# Side-chain replacements in a minibinder against a DUF3168 protein

The target was a DUF3168 domain-containing protein, or possibly a single domain of it, and the binder was a 76-residue minibinder.

Target sequence: MIDVESQIYTPIAVALRETFPGIDVSGEYVKAPSAFPHVSIVEQDNYPTLEHLSTSDKEQFATLMYEVNVYSNKSTSKKSQCRNIMKVIDDLMYQRNFTRISLSPIPNLENASIYRLVARYRAETDGTNLYRR

Starting binder: NLSALSPSEKRRLIILIAMILADLLYDEAQEEQAAAAGANAGDAADEDAEEDRREREQTIAQLQQRLIRFQKEAMQ

Folding the sequences together gives this model.
């Protein structure tokens, strides 16, 4: 099986930390981040891809799903900060054959000064490689 | 330290940083042009607009430093 820590999380976390000094990056969802900007990069589900179910019992394809959250508390540029951070993430996910399924802001009703941008990514795997489908 | 990235990934990151920087510099130039035309003369005391300018300037400086550093590392 693909080592998602070394192939997906670590390269993205390194790129973010080298590009944006002080950025807080987590491989786990954090409900209320205490440091900003904050990024979480979390694998969601891994399930068989129905399109590849065939008479061959040796074919092993699964769908990998990622949820990425980006939070900013800047006073006037929080939306821009989140978008620029997401651009870096989006490029690295693209290079790993992920397709972005959705991108949307999520209101923080408990603290309106925090802007949250959420993206979801999908790729398929045979246990060794990632494929764009 | 970008050791977790392949050489191709490093080159693409450099390009992406340059593109983000160009967009920020374009926005800065557009604001200077609007200010010269007097479009924002009545909002000189707008703290939100002033803070946005300062944050953009800080981001520009940080990205310029990162771009220079990454280009030197790529040339080695």
């Amino acid at each position: 099986m693909i080592d998602v820590e070394s192939q997906i999380y670590t390269p993205i976390a390194v790129a973010l930390r080298e590009t944006f000094p002080g950025i807080d990056v987590s491989g786990e969802y954090v409900k209320a981040p205490s440091a900003f900007p904050h990024v979480s990069i979390v694998e969601q589900d891994n399930y068989p891809t129905l399109e590849h179910l065939s008479t061959s019992d040796k074919e092993q394809f699964a769908t990998l799903m990622y949820e990425v959250n980006v939070y900013s508390n800047k006073s006037t540029s929080k939306k821009s900060q989140c978008r620029n951070i997401m651009k870096v993430i989006d490029d690295l996910m693209y290079q790993r054959n992920f397709t972005r399924i959705s991108l949307s802001p999520i209101p923080n009703l408990e603290n309106a000064s925090i802007y949250r941008l959420v993206a979801r990514y999908r790729a398929e795997t045979d246990g060794t490689n990632l494929y764009r489908r | 330290n970008l050791s977790a990235l392949s050489p191709s990934e490093k080159r693409r990151l450099i390009i992406l940083i340059a593109m983000i920087l160009a967009d920020l510099l374009y926005d800065e130039a557009q604001e200077e042009q609007a200010a010269a035309a007097g479009a924002n003369a009545g909002d000189a005391a707008d703290e939100d607009a002033e803070e946005d300018r300062r944050e953009r300037e800080q981001t520009i400086a940080q990205l310029q430093q990162r771009l220079i550093r990454f280009q030197k590392e790529a040339m080695q």

The site comprised two helical stretches of the target, Pro11 to Thr19 and Ser80 to Arg96, along with loop residues Phe20, Pro21 and Lys74 to Ser77. The binder met it with an N-terminal loop and two helices. All structures and changes in binding described here were computed, not measured. Each trial made one replacement in the baseline, meaning the best design up to that point.

## Trial 1: S8E

Taken on its own, S8E appeared neutral for predicted binding. The binder's Ser8, in helix 1, had no consistent contact with the target, and glutamate only grazed the target's Gln95. The new charge found no partner, which probably explains the indifference. Serine stayed.

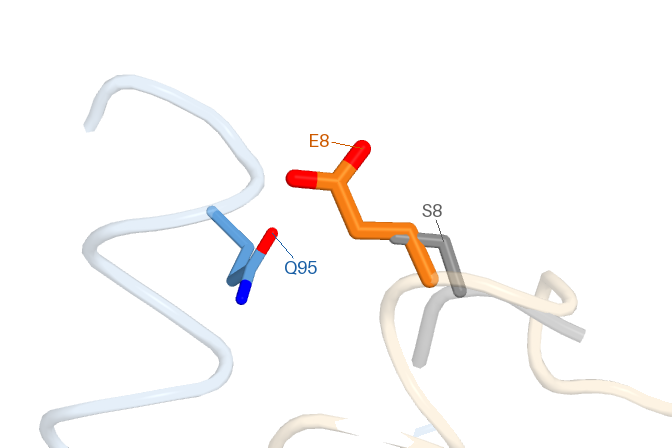
S8E beside target Gln95, with the old side chain in gray, the new one in orange and target residues in blue. These views use one predicted model apiece and draw its polar contacts as dashes; only those that persist from model to model count as bonds in the text.

## Trial 2: E55D

For E55D, the prediction was no real difference. The binder's Glu55, in helix 2, had hydrogen-bonded to the target's Ser77, whereas the shorter aspartate rested against the target's Lys74. One contact with this loop may have compensated for the other, and the baseline was unchanged.

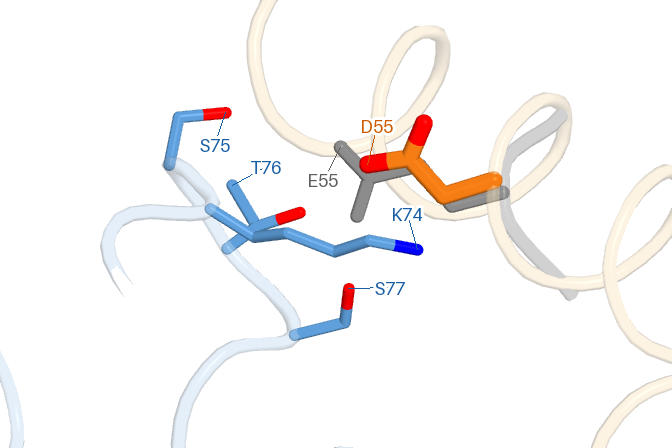
E55D with target Lys74, Ser75, Thr76 and Ser77.

## Trial 3: D23Q

The D23Q variant was predicted to be an equivalent binder. Asp23, in binder helix 1, had formed a salt bridge with the target's Lys87, and neutral glutamine made no lasting contact. Elsewhere, binder Thr59 gained a hydrogen bond to target Lys74. Either the bridge was worth little or this bond offset its loss. Aspartate was retained.

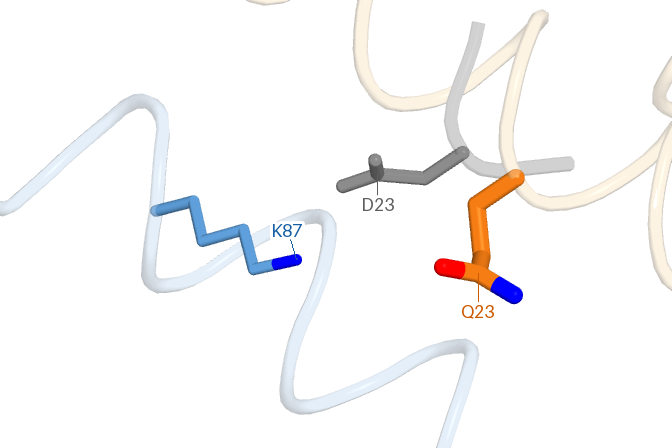
D23Q with target Lys87.

## Trial 4: E9P

E9P was a large loss for predicted binding and was discarded. Glu9, early in binder helix 1, had made a salt bridge with the target's Arg96. The variant could not be placed reliably, so its contacts were unknown. Proline removes the charge and constrains the backbone, and either could have contributed.

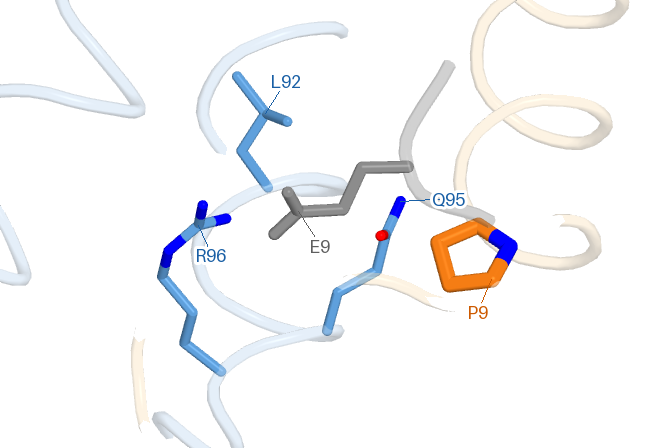
E9P with target Leu92, Gln95 and Arg96.

## Trial 5: D23W

As a variant of the baseline, D23W was predicted to be a weaker binder. It removed the aspartate that paired with the target's Lys87, and no trustworthy bound arrangement emerged. Since glutamine had been tolerated here, the bulky indole was a likelier culprit than the missing charge. The replacement was dropped.

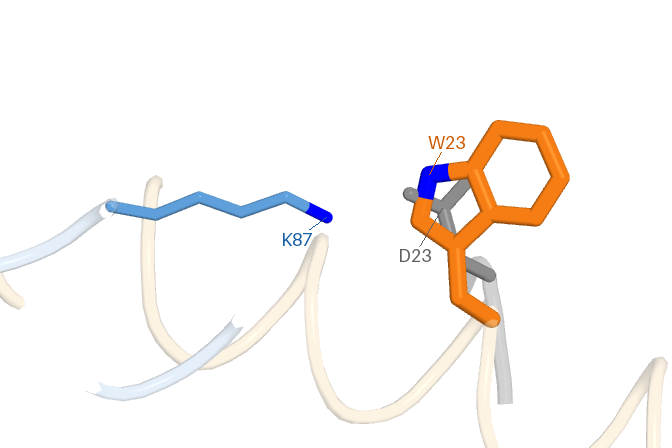
D23W with target Lys87.

## Trial 6: L5Y

Next to the baseline, the L5Y variant was expected to bind worse. Leu5, in the binder's N-terminal loop, had lain against the target's Pro11. A larger ring with a polar hydroxyl may have suited that nonpolar spot poorly, but the variant's position was too uncertain to tell. Leucine remained.

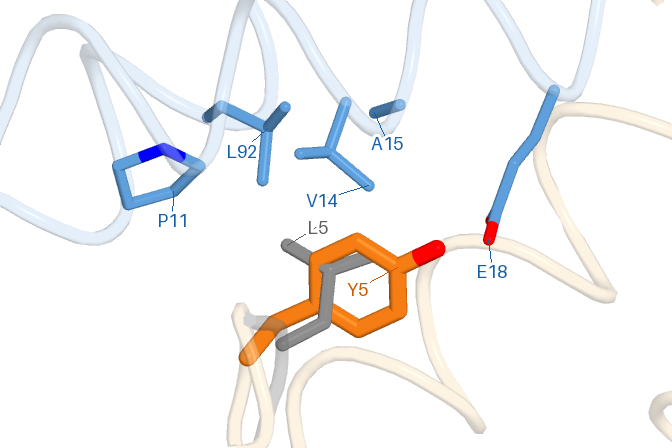
L5Y with target Pro11, Val14, Ala15, Glu18 and Leu92.

## Trial 7: L24M

By itself, L24M appeared to leave predicted binding about where it was. Leu24, in binder helix 1, only brushed the target's Asn84, and methionine did the same. Exchanging similar hydrophobic side chains at the rim apparently offered the target nothing new, and the baseline stood.

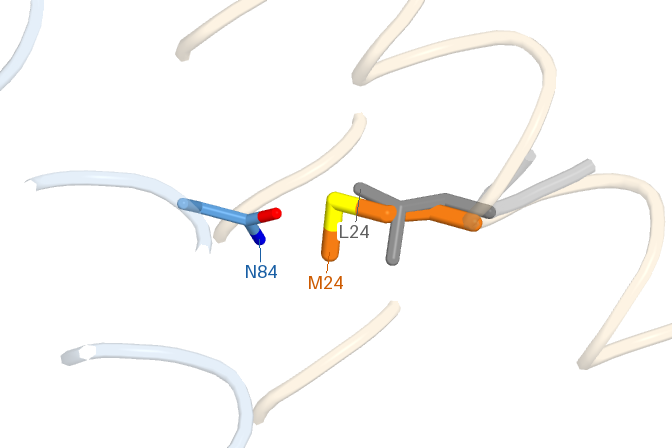
L24M with target Asn84.

## Trial 8: D52E

For D52E, the computed call was better binding. Asp52, in binder helix 2, had leaned on the target's Thr76 and hydrogen-bonded to it through the backbone. Glutamate kept the packing without that bond. Meanwhile binder Phe70 gained contact with target Thr19, and binder Leu13 left target Ala15.

The longer side chain, which also favors helices more than aspartate does, may have let helix 2 settle differently, although the contacts gave no clear explanation. D52E entered the baseline.

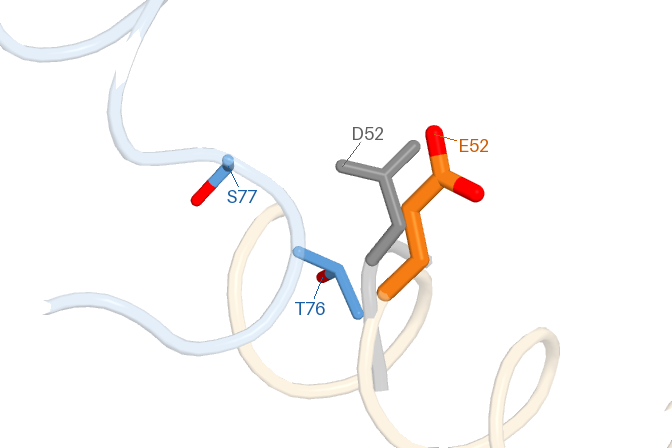
D52E with target Thr76 and Ser77.

## Trial 9: R12V

The predicted verdict on R12V was a severely impaired binder. Arg12, in binder helix 1, had lain against the target's Asp91 and Gln95 and formed a salt bridge with Asp91. Valine still touched both residues but could not pair with the carboxylate. This suggested that the position needed arginine's charge and reach, with packing alone being insufficient. Arginine was kept.

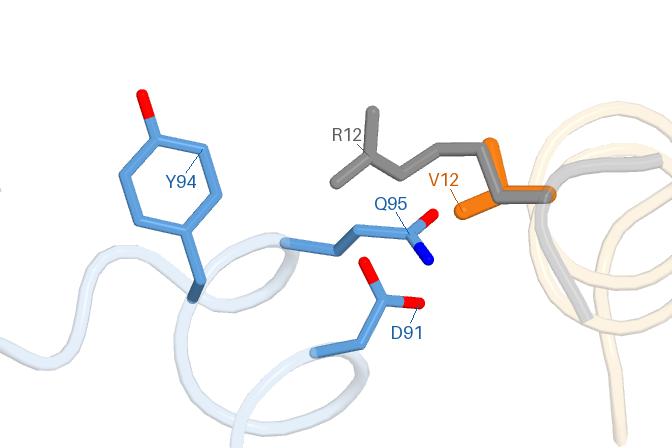
R12V with target Asp91, Tyr94 and Gln95.

## Trial 10: E9F

E9F was a loss for predicted binding and was not adopted. In this baseline, the binder's Glu9 contacted the target's Leu92 and Gln95 as well as bridging to Arg96. Phenylalanine sat against target Pro11 and Leu92 and gave up the bridge.

Nearby packing shifted too, with binder Leu5 reaching target Val14 and binder Leu13 moving from target Val88 to Ala15. The new hydrophobic contacts apparently did not make up for the charge pair, which proline had also removed.

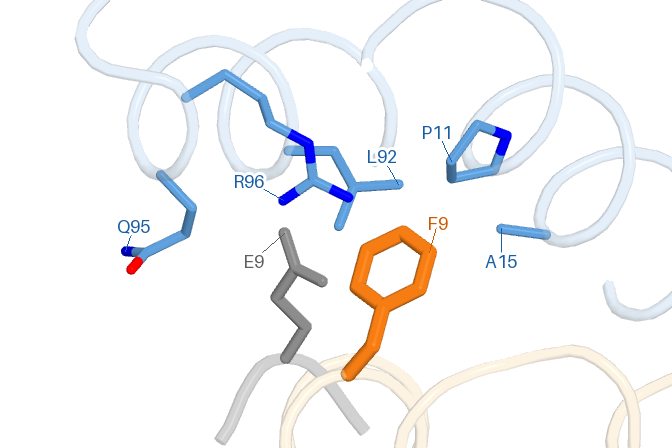
E9F with target Pro11, Ala15, Leu92, Gln95 and Arg96.

## Trial 11: R66E

R66E made the baseline a weaker binder in the prediction. Arg66, in binder helix 2, had hydrogen-bonded to the backbone of the target's Glu18 and lain across Thr19 and Pro21. Glutamate kept the Pro21 contact but brought a negative charge close to Glu18. Binder Arg69 took over the backbone bond, so repulsion and lost packing seemed the likelier costs. Arg66 stayed.

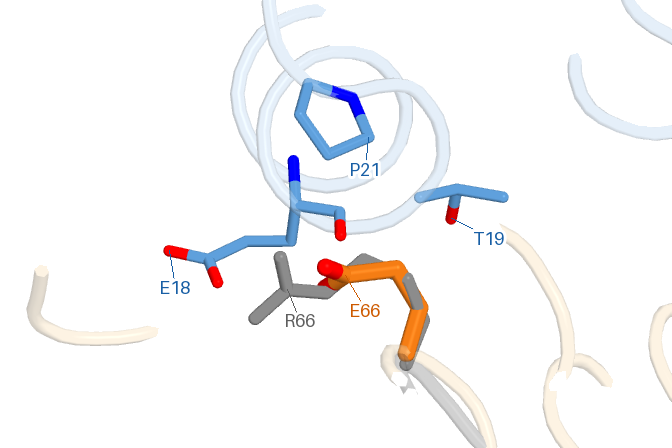
R66E with target Glu18, Thr19 and Pro21.

## Trial 12: A4M

Compared with the baseline, the A4M variant was predicted to bind about equally well. Ala4, in the binder's N-terminal loop, had touched the target's Pro11, and methionine reached Thr10 instead. The extra length seemed merely to trade one peripheral contact for another, and alanine was retained.

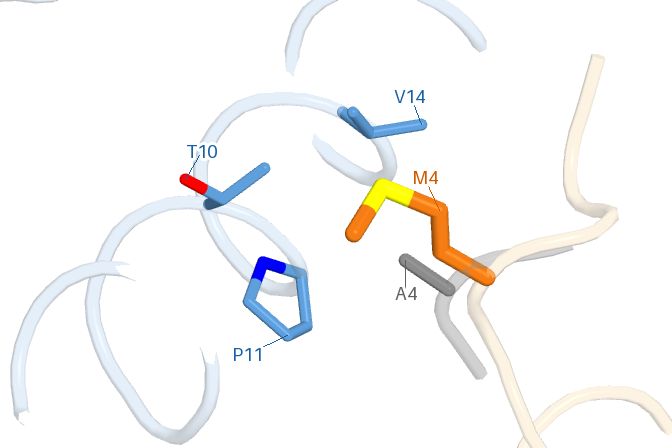
A4M with target Thr10, Pro11 and Val14.

## Trial 13: L5Y

Tried again, now with Glu52 in the binder, L5Y appeared to disfavor predicted binding. Where leucine had contacted the target's Pro11, tyrosine lay along Val14, Ala15 and Glu18 and hydrogen-bonded to Glu18.

However, binder Asn1 lost its backbone hydrogen bond to that same glutamate, binder Leu2 lost contact with it, and binder Glu9 left target Gln95. The ring seemed to win its contacts by displacing its neighbors, so leucine again remained.

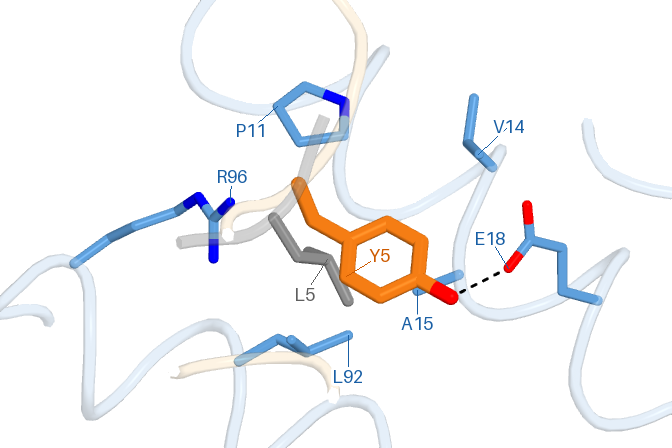
L5Y with target Pro11, Val14, Ala15, Glu18, Leu92 and Arg96.

## Trial 14: L63H

For L63H, the prediction was much worse binding, and it was rejected. Leu63, in binder helix 2, made only glancing contact with the target's Thr19 and Phe20, as did histidine. Elsewhere, binder Leu5 and Leu13 gained target Ala15 and binder Ile20 gained target Phe20, while binder Asn1, Glu9 and Glu55 lost contacts with target Glu18, Gln95 and Lys74, respectively.

These changes did not account for so large an effect. A polar ring may have disturbed the packing between the binder's own helices.

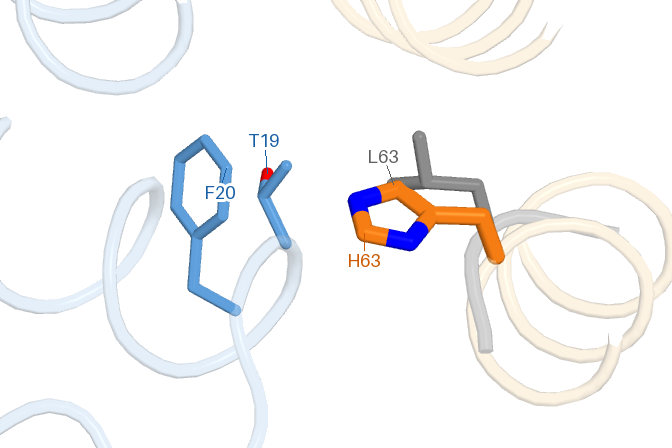
L63H with target Thr19 and Phe20.

## Trial 15: E55S

The E55S variant came out as an impaired binder in the modelling. In this baseline, binder Glu55 lay against the target's Lys74 and hydrogen-bonded to both the side chains and backbone of Ser75, Thr76 and Ser77. Serine only skimmed Lys74, and binder Phe70 lost target Thr19.

Aspartate had been tolerated on the earlier baseline, so this loop seemed to prefer a carboxylate, with serine too short and uncharged to substitute. Glutamate stayed.

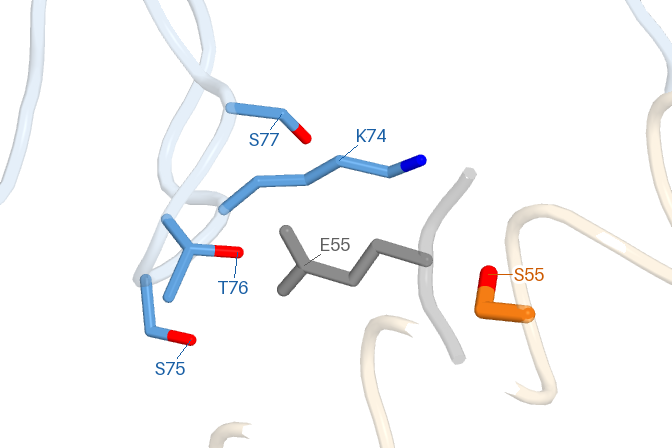
E55S with target Lys74, Ser75, Thr76 and Ser77.

## Trial 16: E9D

E9D was a gain for predicted binding and joined D52E in the baseline. Aspartate preserved the salt bridge to the target's Arg96 while giving up glutamate's packing against Leu92 and Gln95. Binder Leu5 gained target Val14 and Ala15, and binder Leu13 regained Ala15, though binder Leu2 left target Glu18 and binder Arg66 left target Thr19.

The shorter acid may have let this end of the binder sit closer. Phenylalanine had brought some of the same neighboring contacts without the bridge, which suggested that keeping the charge mattered.

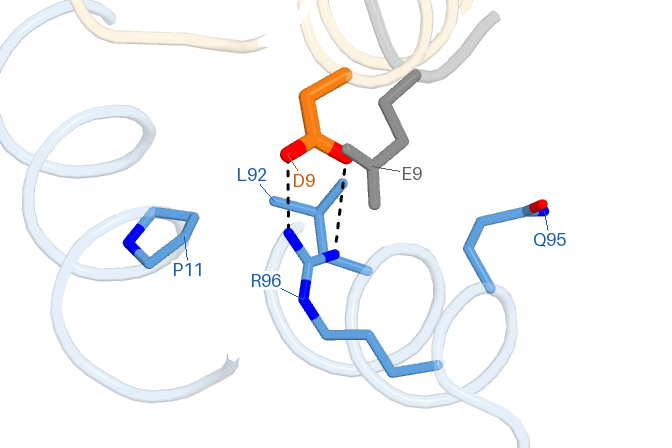
E9D with target Pro11, Leu92, Gln95 and Arg96.

## Trial 17: L16V

As a variant of the baseline, L16V was predicted to be a stronger binder, and it was kept. In that baseline, Leu16 of binder helix 1 contacted only the target's Asp91. Valine met Lys87, Val88 and Asp91, and binder Ile20 also gained Lys87. Helix 2 gave up Glu55's bond to the backbone of target Thr76, Thr59's bond to target Lys74 and Arg66's salt bridge to target Glu18.

The smaller side chain may have seated helix 1 more snugly. That reading is tentative, since leucine had reached the same residues in the starting design.

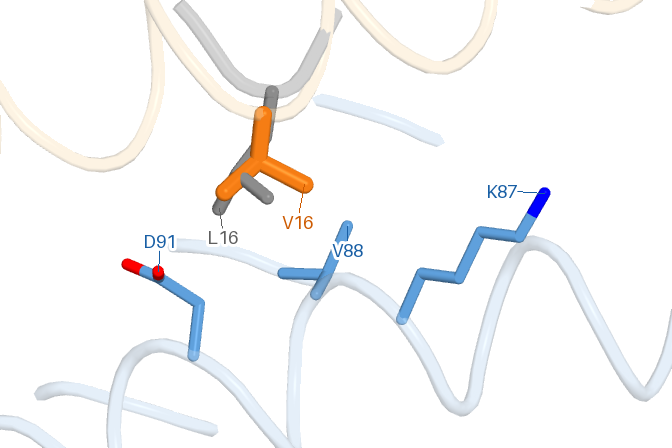
L16V with target Lys87, Val88 and Asp91.

## What the target wants from a binder

The best design carried E9D, L16V and D52E. Its interface was modelled with confidence, and its predicted binding was far better than that of the starting design.

Final binder: NLSALSPSDKRRLIIVIAMILADLLYDEAQEEQAAAAGANAGDAADEDAEEERREREQTIAQLQQRLIRFQKEAMQ

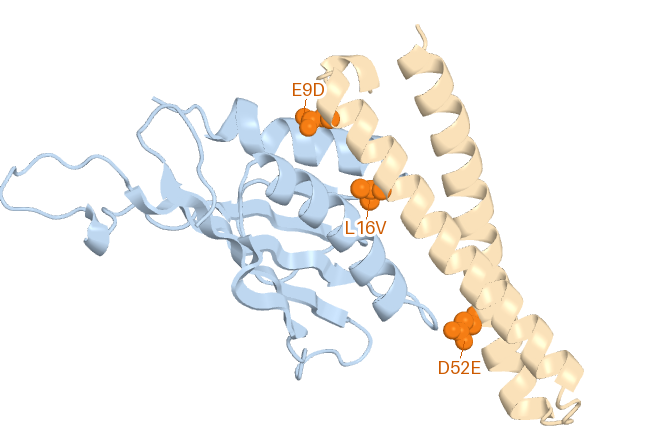
The whole final complex, with the target in pale blue, the binder in pale orange and the side chains that differ from the start as orange spheres.

Along binder helix 1, the predictions favored complementary charges: an acid at position 9, preferably aspartate, for target Arg96, and arginine at 12 for target Asp91. They also favored compact valine at 16 against target Lys87, Val88 and Asp91, and leucine over tyrosine at 5 against target Pro11, Val14 and Ala15. Binder Leu13, Ile17 and Ile20 completed this hydrophobic face but were never varied.

Along helix 2, the predictions favored a carboxylate at 55 for the target's Lys74 to Ser77 loop, arginine at 66 beside target Glu18, and leucine at 63 despite its slight contact. Glutamate was preferred at 52, perhaps indirectly, since in the final model it was binder Glu51 that touched target Thr76.

The predictions disfavored losing the charges at binder positions 9, 12 and 55, placing an acid at 66, and introducing rings at 5, 9, 23 or 63. Positions 4, 8 and 24 tolerated the replacements tried, as did 23 with glutamine. Every predicted gain came from keeping a side chain's chemistry and changing its length by a single carbon.